Changing a two-helix minibinder against CMSS1

The surface this binder covers on CMSS1, a protein from the Solanaceae, consists of a short loop, the helix ends on either side of it, and part of a helix from much later in the chain. It is mostly polar, with a few hydrophobic side chains among the hydrogen-bonding groups. Every structure and binding effect described here is a computer prediction, with no measurement behind it.

Target sequence: MGSGKEKKEKKALHLGPNKVKRKKQNLKKTKINSKSNENAKTKTKSKIKNSENSMVSFPTAAEQLKYFHEQYQSANRVQLSSLELESFTETCMLELNPDQAQSSSPLADHMKVAFGPSWKGSLCEKELDGKIDPGHPSLLVISLSALRSLDLLRELRPLTSECRAAKLFSKHMKVEEQASSLKNRVNIASGTPSRIKKLIDMEVLGLSRLAVIVLDMKADAKGYSLLTLPQVRDEFWDLYRNYFHQRVLEGALRICLYGEIPANIKRKKSIEDE

Starting binder: SEAADRALIRQFQEDIASIQRQVREAAAGGSKGSRIAYNLNRWRLRTLQGRYRRFLADVARRRAQQ

The predicted pose of the binder on its target:
Amino acid sequence: MGSGKEKKEKKALHLGPNKVKRKKQNLKKTKINSKSNENAKTKTKSKIKNSENSMVSFPTAAEQLKYFHEQYQSANRVQLSSLELESFTETCMLELNPDQAQSSSPLADHMKVAFGPSWKGSLCEKELDGKIDPGHPSLLVISLSALRSLDLLRELRPLTSECRAAKLFSKHMKVEEQASSLKNRVNIASGTPSRIKKLIDMEVLGLSRLAVIVLDMKADAKGYSLLTLPQVRDEFWDLYRNYFHQRVLEGALRICLYGEIPANIKRKKSIEDE
Amino acid sequence: SEAADRALIRQFQEDIASIQRQVREAAAGGSKGSRIAYNLNRWRLRTLQGRYRRFLADVARRRAQQ
């Protein structure tokens, strides 16, 4: 359905090694999952309860700040001073409101609220009016993997119909292809730490209007997340130290920890045990 | 207020001294982690010292306006 050249080219681009291995593994897992899926089908309520989970699972700005400080100190082997901690206020963190995500694209809903009345101009429009440099996004999503980067772009899809998002991960993507796409206006980009840093180092990805970085907190099947998978974690902190930290301290850039973190998991358990 | 300014001056001095110790501790180590910490702690120190100088200049400006 709707199988234009653009869709065929996208499928060929993504259908290479990932598609073949994913299908064979999925077939084996599907036989096992068929037994699990019979049980999981009776539990599709968890899918329907997406907004209810959002109401309880979102970390507060204070929870985000504490977790971010702990991870920063641990990964960088430093103990931040009182004045350094105070320069990181809760206003550096973007707190998500569960009531603001009622659609199948909850990250897009949250970002509309976060950007306020200017959200269309910041996130959606494609015109270059002389004030916006090519390759300078307003929103950057950072994830541990290409698959997570694409999942979060799916959640942002209502914002990217007129101005296509940039895919900034290394798996099956050439740097030259990404540099070419960044010669156009980009509002939203999503990728992995090492490739994002490389594109900034090359001066093809710009930060002049970057207002929000969304850090994907979702763990993979093995339990690793952006901030806990050692190599990706270290690549993120290298990116953050070089390009984001000062912008956050100056108030130009806010951080959103998107997903569950230990503190809000504890808060959810405390509520359930009542 | 003058009491708030004095308290903040003390806090800057204490925090700067703490980071200076962390620079020395990282310099004594020989590992890759110690070199990363040394470079970060030197950047932290310069940053906080710059903030302190600007704060002191602001205090001086405010007192001159009184």

The target's loop runs from R77 to S81. The binder's first helix puts Q11, F12 and D15 around target L83, while Q22 hydrogen-bonds to the loop backbone. From the second helix, L40 lies against target N76, V78 and R241, W43 meets target H245, R44 pairs with target E84, and L48 and R51 also reach target L83. Each mutant is made from the best design so far, which I call the baseline. All changes are in the binder.

1. Computationally, the binder carrying S18M/L48M binds better than the starting design. S18, in the first helix, has no lasting contact with the target, whereas M18 lies against target Q79 and S81. In the second helix, M48 keeps leucine's contact with target L83 and adds E84. Methionine is long and flexible, which plausibly helps it settle over an uneven surface. The pose also shifts, and this mutant alone cannot divide the credit between the changes. Both go into the baseline.

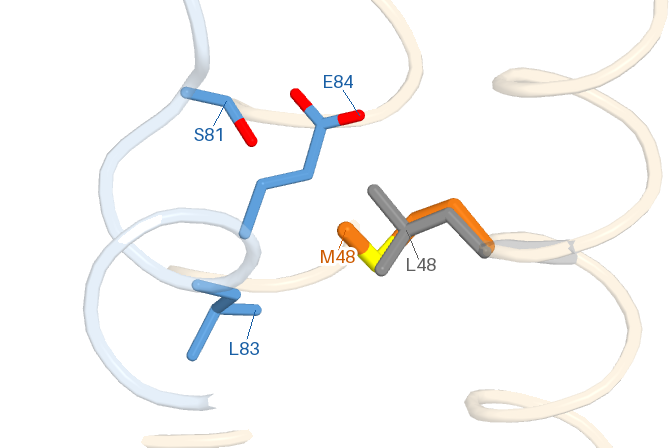
L48M beside target S81, L83 and E84, with the old binder laid onto the new pose; in the close-ups the old side chain is gray, the new one orange and the target's residues blue. The close-ups each come from a single predicted structure, whose polar contacts are dashed; only those that persist from model to model count as bonds in the text.

2. D15Y/A37R presumably makes the binder far inferior to the baseline. D15, in the first helix, hydrogen-bonds to target S81 and to the backbone of S82 and L83, while A37, in the second, only grazes target N76 and R77. The mutant has no reliable pose, so its contacts cannot be read. Tyrosine probably cannot replace a compact carboxylate here, though putting an arginine near target R77 could also hurt.

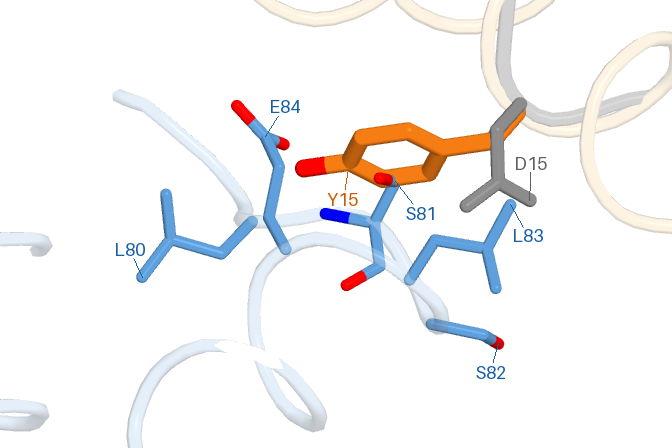
D15Y near target L80 through E84, with the mutant laid onto the earlier design's pose.

3. With V23I, the binder is predicted to hold the target more tightly. Neither valine nor isoleucine at this first-helix position makes steady contact with the target. The pose shifts, however: binder Q22 now rests against target Q79, and S31, in the binder's loop, gains a hydrogen bond to target R77. The extra methylene may act indirectly, by adjusting how the binder sits. I23 joins the baseline.

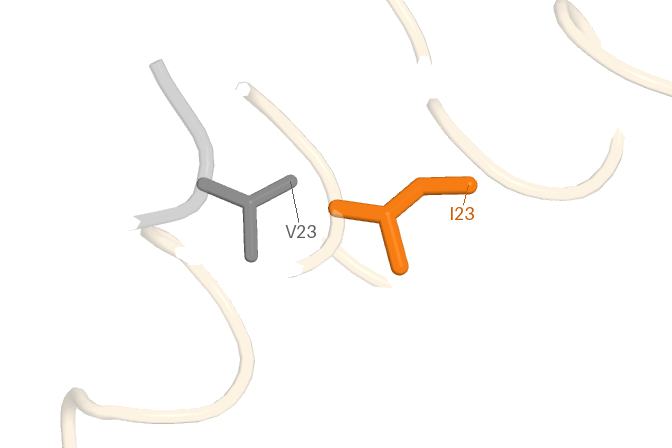
V23I, with no target residue close enough to be drawn.

4. L40F/R51H comes out with much lower predicted affinity. F40 keeps leucine's contacts with target N76 and R241 and reaches Y72 and W237, but gives up V78. R51 both lies against target L83 and hydrogen-bonds to its backbone, whereas the shorter H51 merely brushes target L249. Binder W43 and R44 pick up contacts, but the recent gains at Q22 and S31 disappear. Either change could be responsible, and the new aromatic contacts do not appear to cover the losses.

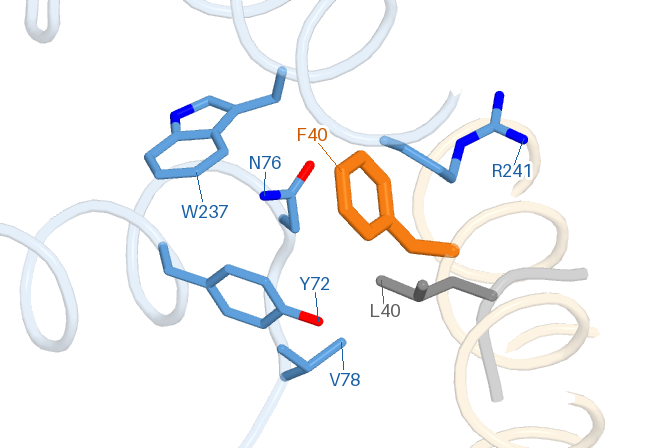
L40F among target Y72, N76, V78, W237 and R241.

5. One would expect D15L/N41F to bind far more weakly than the baseline. Leucine is roughly the size of aspartate, but its side chain cannot accept hydrogen bonds from target S81 or the neighboring backbone. N41, in the second helix, has only a glancing contact with target V78. No trustworthy pose emerges for the mutant. I suspect the loss of D15, although the bulk of F41 may contribute.

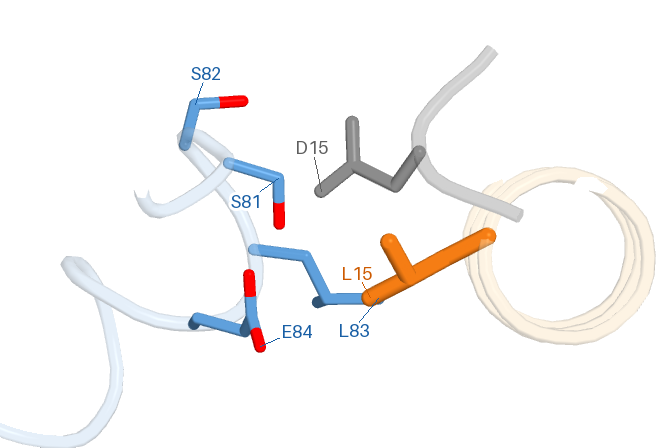
D15L beside target S81, S82, L83 and E84.

6. In the calculations, I36W binds less well than the baseline. I36, early in the second helix, just skims target R241, while tryptophan makes fuller contact with target N76 and D234. The contacts do not explain the drop. One possibility is that covering those polar groups costs more in lost hydration than the ring earns back.

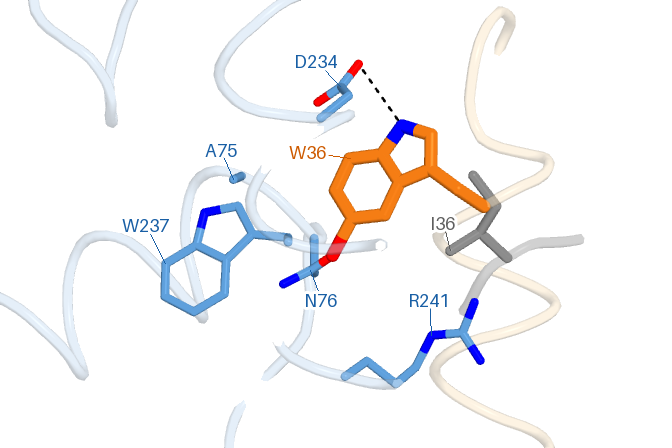
I36W with target A75, N76, D234, W237 and R241.

7. M18S, which restores the original serine, is predicted to leave the binder far inferior. The contacts with target Q79 and S81 vanish, and binder D15 loses its hydrogen bond to the backbone of target S82. Binder M48 touches target E84 in this pose without rescuing the result. This single change shows that M18 matters in the current baseline, perhaps both by covering the loop and by steadying D15 one turn away.

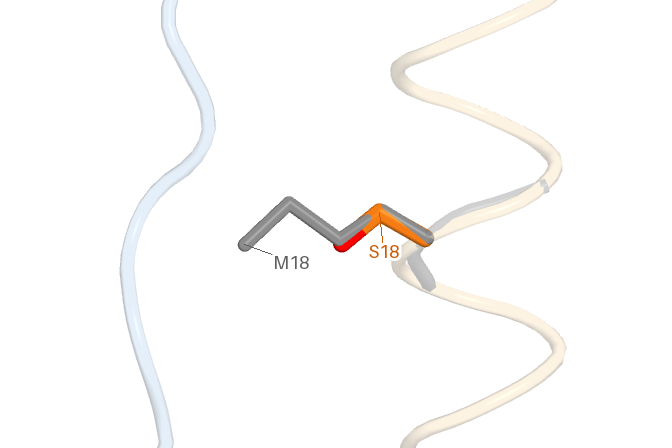
M18S, with the old binder laid onto the new pose and no target residue near enough to be drawn.

8. Once I36P is introduced, the modelled binder holds the target more loosely. The light touch on target R241 goes, as do binder Q22's packing against target Q79 and binder S31's bond to target R77. Proline lacks a backbone NH and may distort this end of the helix. Since tryptophan also loses here, isoleucine may simply offer a good fit of size and shape.

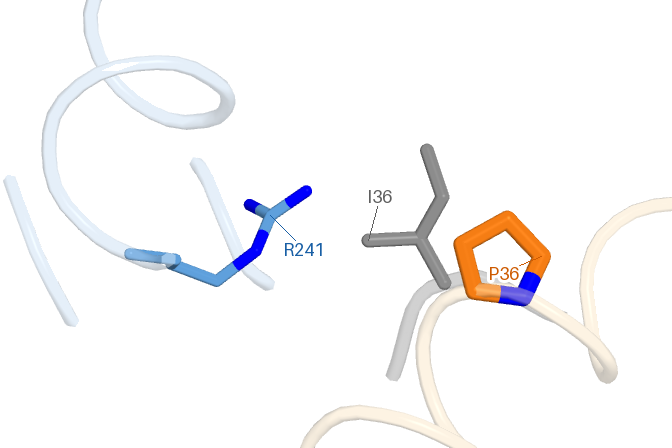
I36P near target R241.

9. M18Q brings a large fall in predicted affinity. Glutamine is nearly as long as methionine and still reaches target S81, but it loses Q79. Binder Q22's packing and S31's hydrogen bond go too, while M48 gains target E84. Length alone seems insufficient at this position, and methionine's nonpolar end probably matters.

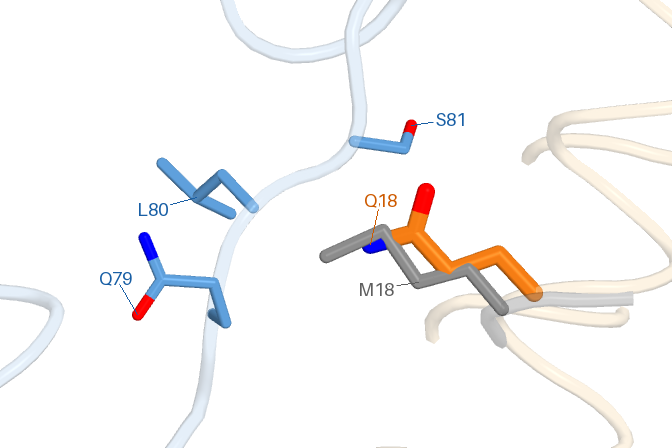
M18Q beside target Q79, L80 and S81.

10. M18Y/S34Y should, by the modelling, bind much more weakly than the baseline. Y18 touches target Q79 and S81 just as methionine does, and Y34, in the second helix, grazes target R77 just as serine does. The visible loss is binder S31's hydrogen bond to R77, which hardly explains so large a drop. A rigid ring may fit poorly at either position, and this pair cannot tell us which.

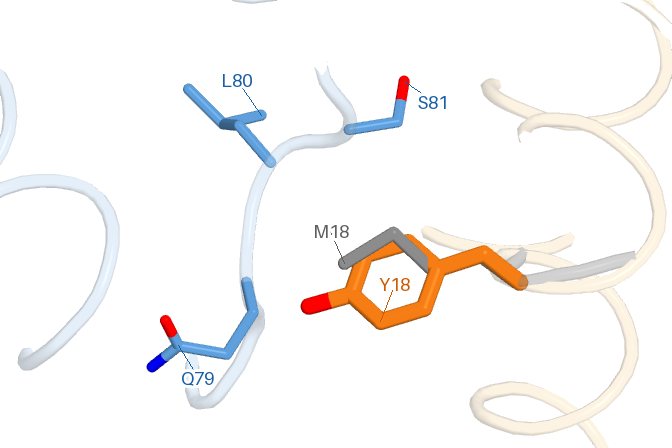
M18Y with target Q79, L80 and S81, the old binder laid onto the new pose.

11. The computed binding of F12L compares unfavorably with the baseline. Leucine still meets target L83, and binder L8 now does as well. However, binder D15 loses its bond to the backbone of target S82, and binder R51 its bond to the backbone of L83. My reading is that the larger phenylalanine holds this region in the position those hydrogen bonds need.

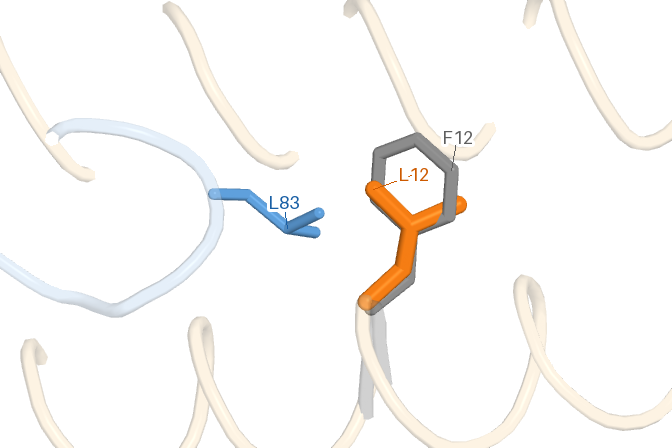
F12L against target L83, with the old binder laid onto the new pose.

12. F12M/L40V presumably yields a far poorer binder. V40 keeps leucine's partners, target N76, V78 and R241, but M12 scarcely reaches target L83. Binder D15 loses its packing against L83 and its bonds to the backbone of S82 and L83, and new contacts from binder L8, Q11 and W43 do not compensate. The damage around L83 points toward F12M, although the shorter valine cannot be cleared.

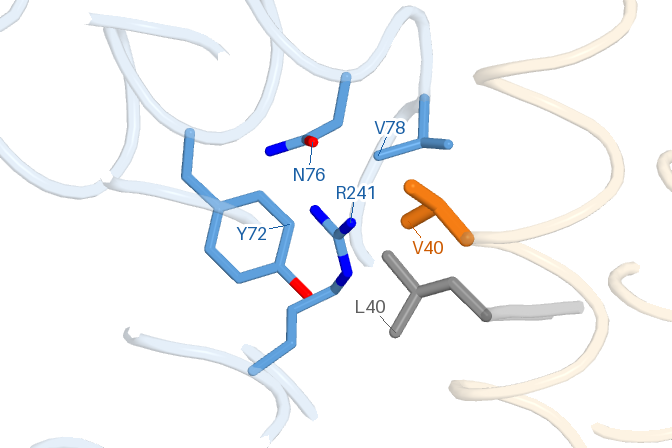
L40V among target Y72, N76, V78 and R241.

13. With S31Y in place, predicted binding loosens. Serine in the binder's loop hydrogen-bonds to target R77, while tyrosine finds no steady partner. Both carry a hydroxyl, but tyrosine's sits much farther from the backbone, probably in the wrong place for that bond.

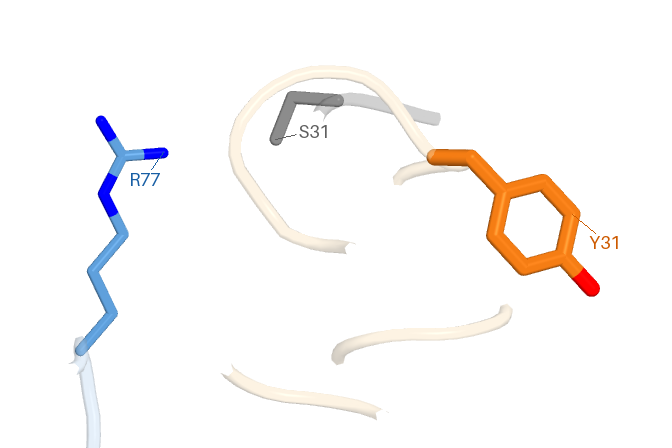
S31Y near target R77.

14. F12R sends predicted affinity sharply down. The ring that rests against target L83 becomes a charged, flexible side chain, and the mutant cannot be placed on the target with confidence. Together with the milder loss for leucine, this suggests that the position needs to be hydrophobic, and preferably large.

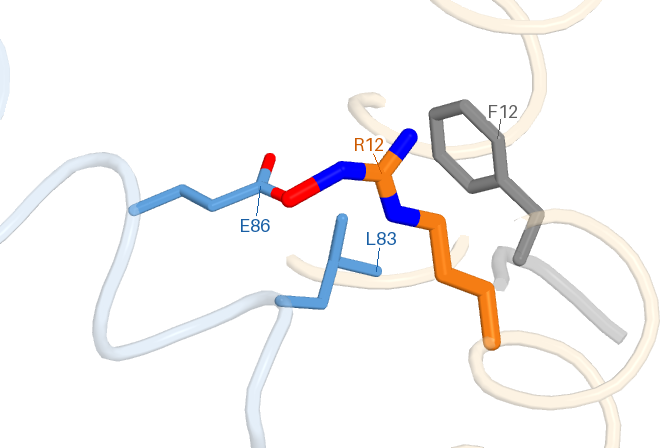
F12R with target L83 and E86.

15. One would expect D15H/Q22Y to hold the target far more weakly. Both changes replace polar anchors in the first helix: D15 bonds to target S81 through L83, and Q22 to the backbone of target Q79. There is no dependable pose to inspect. Histidine and tyrosine can form hydrogen bonds, but their rings likely cannot reproduce the original geometry. Every mutant so far that replaces D15 loses its pose, though each carries a second change.

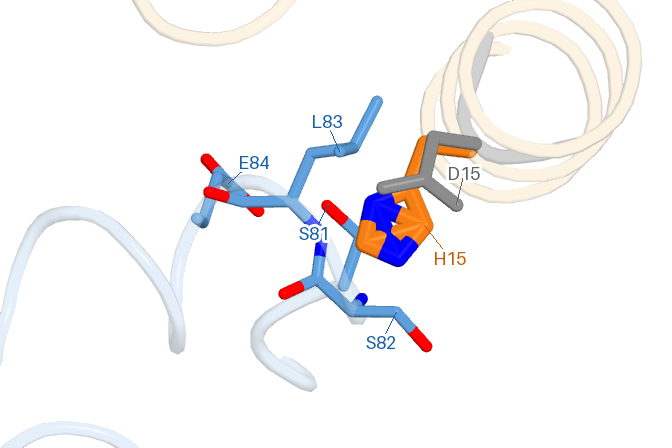
D15H near target S81 through E84, with the mutant laid onto the earlier design's pose.

16. Computationally, R44Y/R46Q binds far worse than the baseline. R44, in the second helix, forms a salt bridge with target E84 and hydrogen-bonds to the backbone of target Q79, whereas R46 has no regular partner on the target. The mutant's placement is too uncertain to interpret. Tyrosine cannot supply the positive charge, making R44Y the likelier cause, though it is not tested alone.

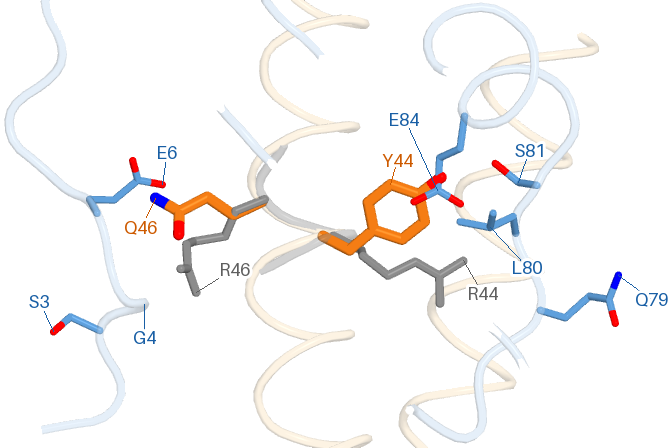
R44Y/R46Q with target residues including Q79, L80, S81 and E84, the mutant laid onto the earlier design's pose.

17. T47K is predicted to make the binder superior to the baseline. T47, in the second helix, has no persistent target contact, and the longer lysine just reaches target Q246. So faint a contact does not fully explain the gain. Lysine also favors a helix more than β-branched threonine does, which may help. K47 is kept.

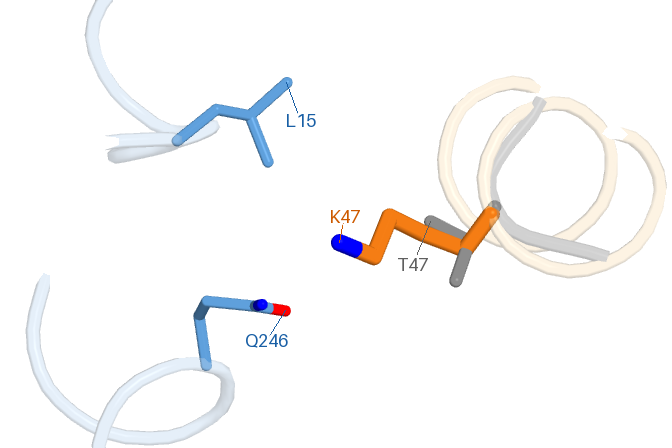
T47K with target L15 and Q246, the old binder laid onto the new pose.

The best design overall carries S18M/V23I/T47K/L48M. It is predicted to bind far better than the starting design, and its interface is modelled with confidence.

Final binder: SEAADRALIRQFQEDIAMIQRQIREAAAGGSKGSRIAYNLNRWRLRKMQGRYRRFLADVARRRAQQ

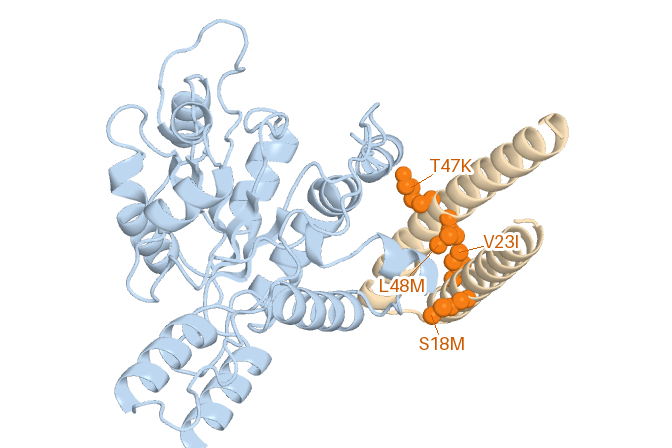
The whole final complex, with the target pale blue, the binder pale orange and the side chains that differ from the start as orange spheres.

For this target, the predictions favor a binder that surrounds L83 while satisfying the nearby backbone. That means a large hydrophobic ring at binder position 12, supported by Q11, M48 and R51, with R51 also bonding to target S87 in the final model. Along target Q79 through E84, they favor a flexible, nonpolar methionine at 18, a compact carboxylate at 15, an amide at 22 and arginine at 44. The evidence for D15, Q22, R44 and R51 comes from contacts and paired changes, so it is less direct than that for F12 and M18.

Toward the edges, the predictions favor a small hydroxyl at binder position 31 for target R77, and mid-sized aliphatic side chains at 36 and 40 for target R241, N76 and V78. Binder W43 covers target H245 and Q246 but is never varied. I23 and K47 help despite little or no direct contact. The things to avoid are charge or lost bulk at 12, serine or glutamine at 18, proline at 36, and big rings in place of the polar anchors or I36, even where a ring touches more of the target.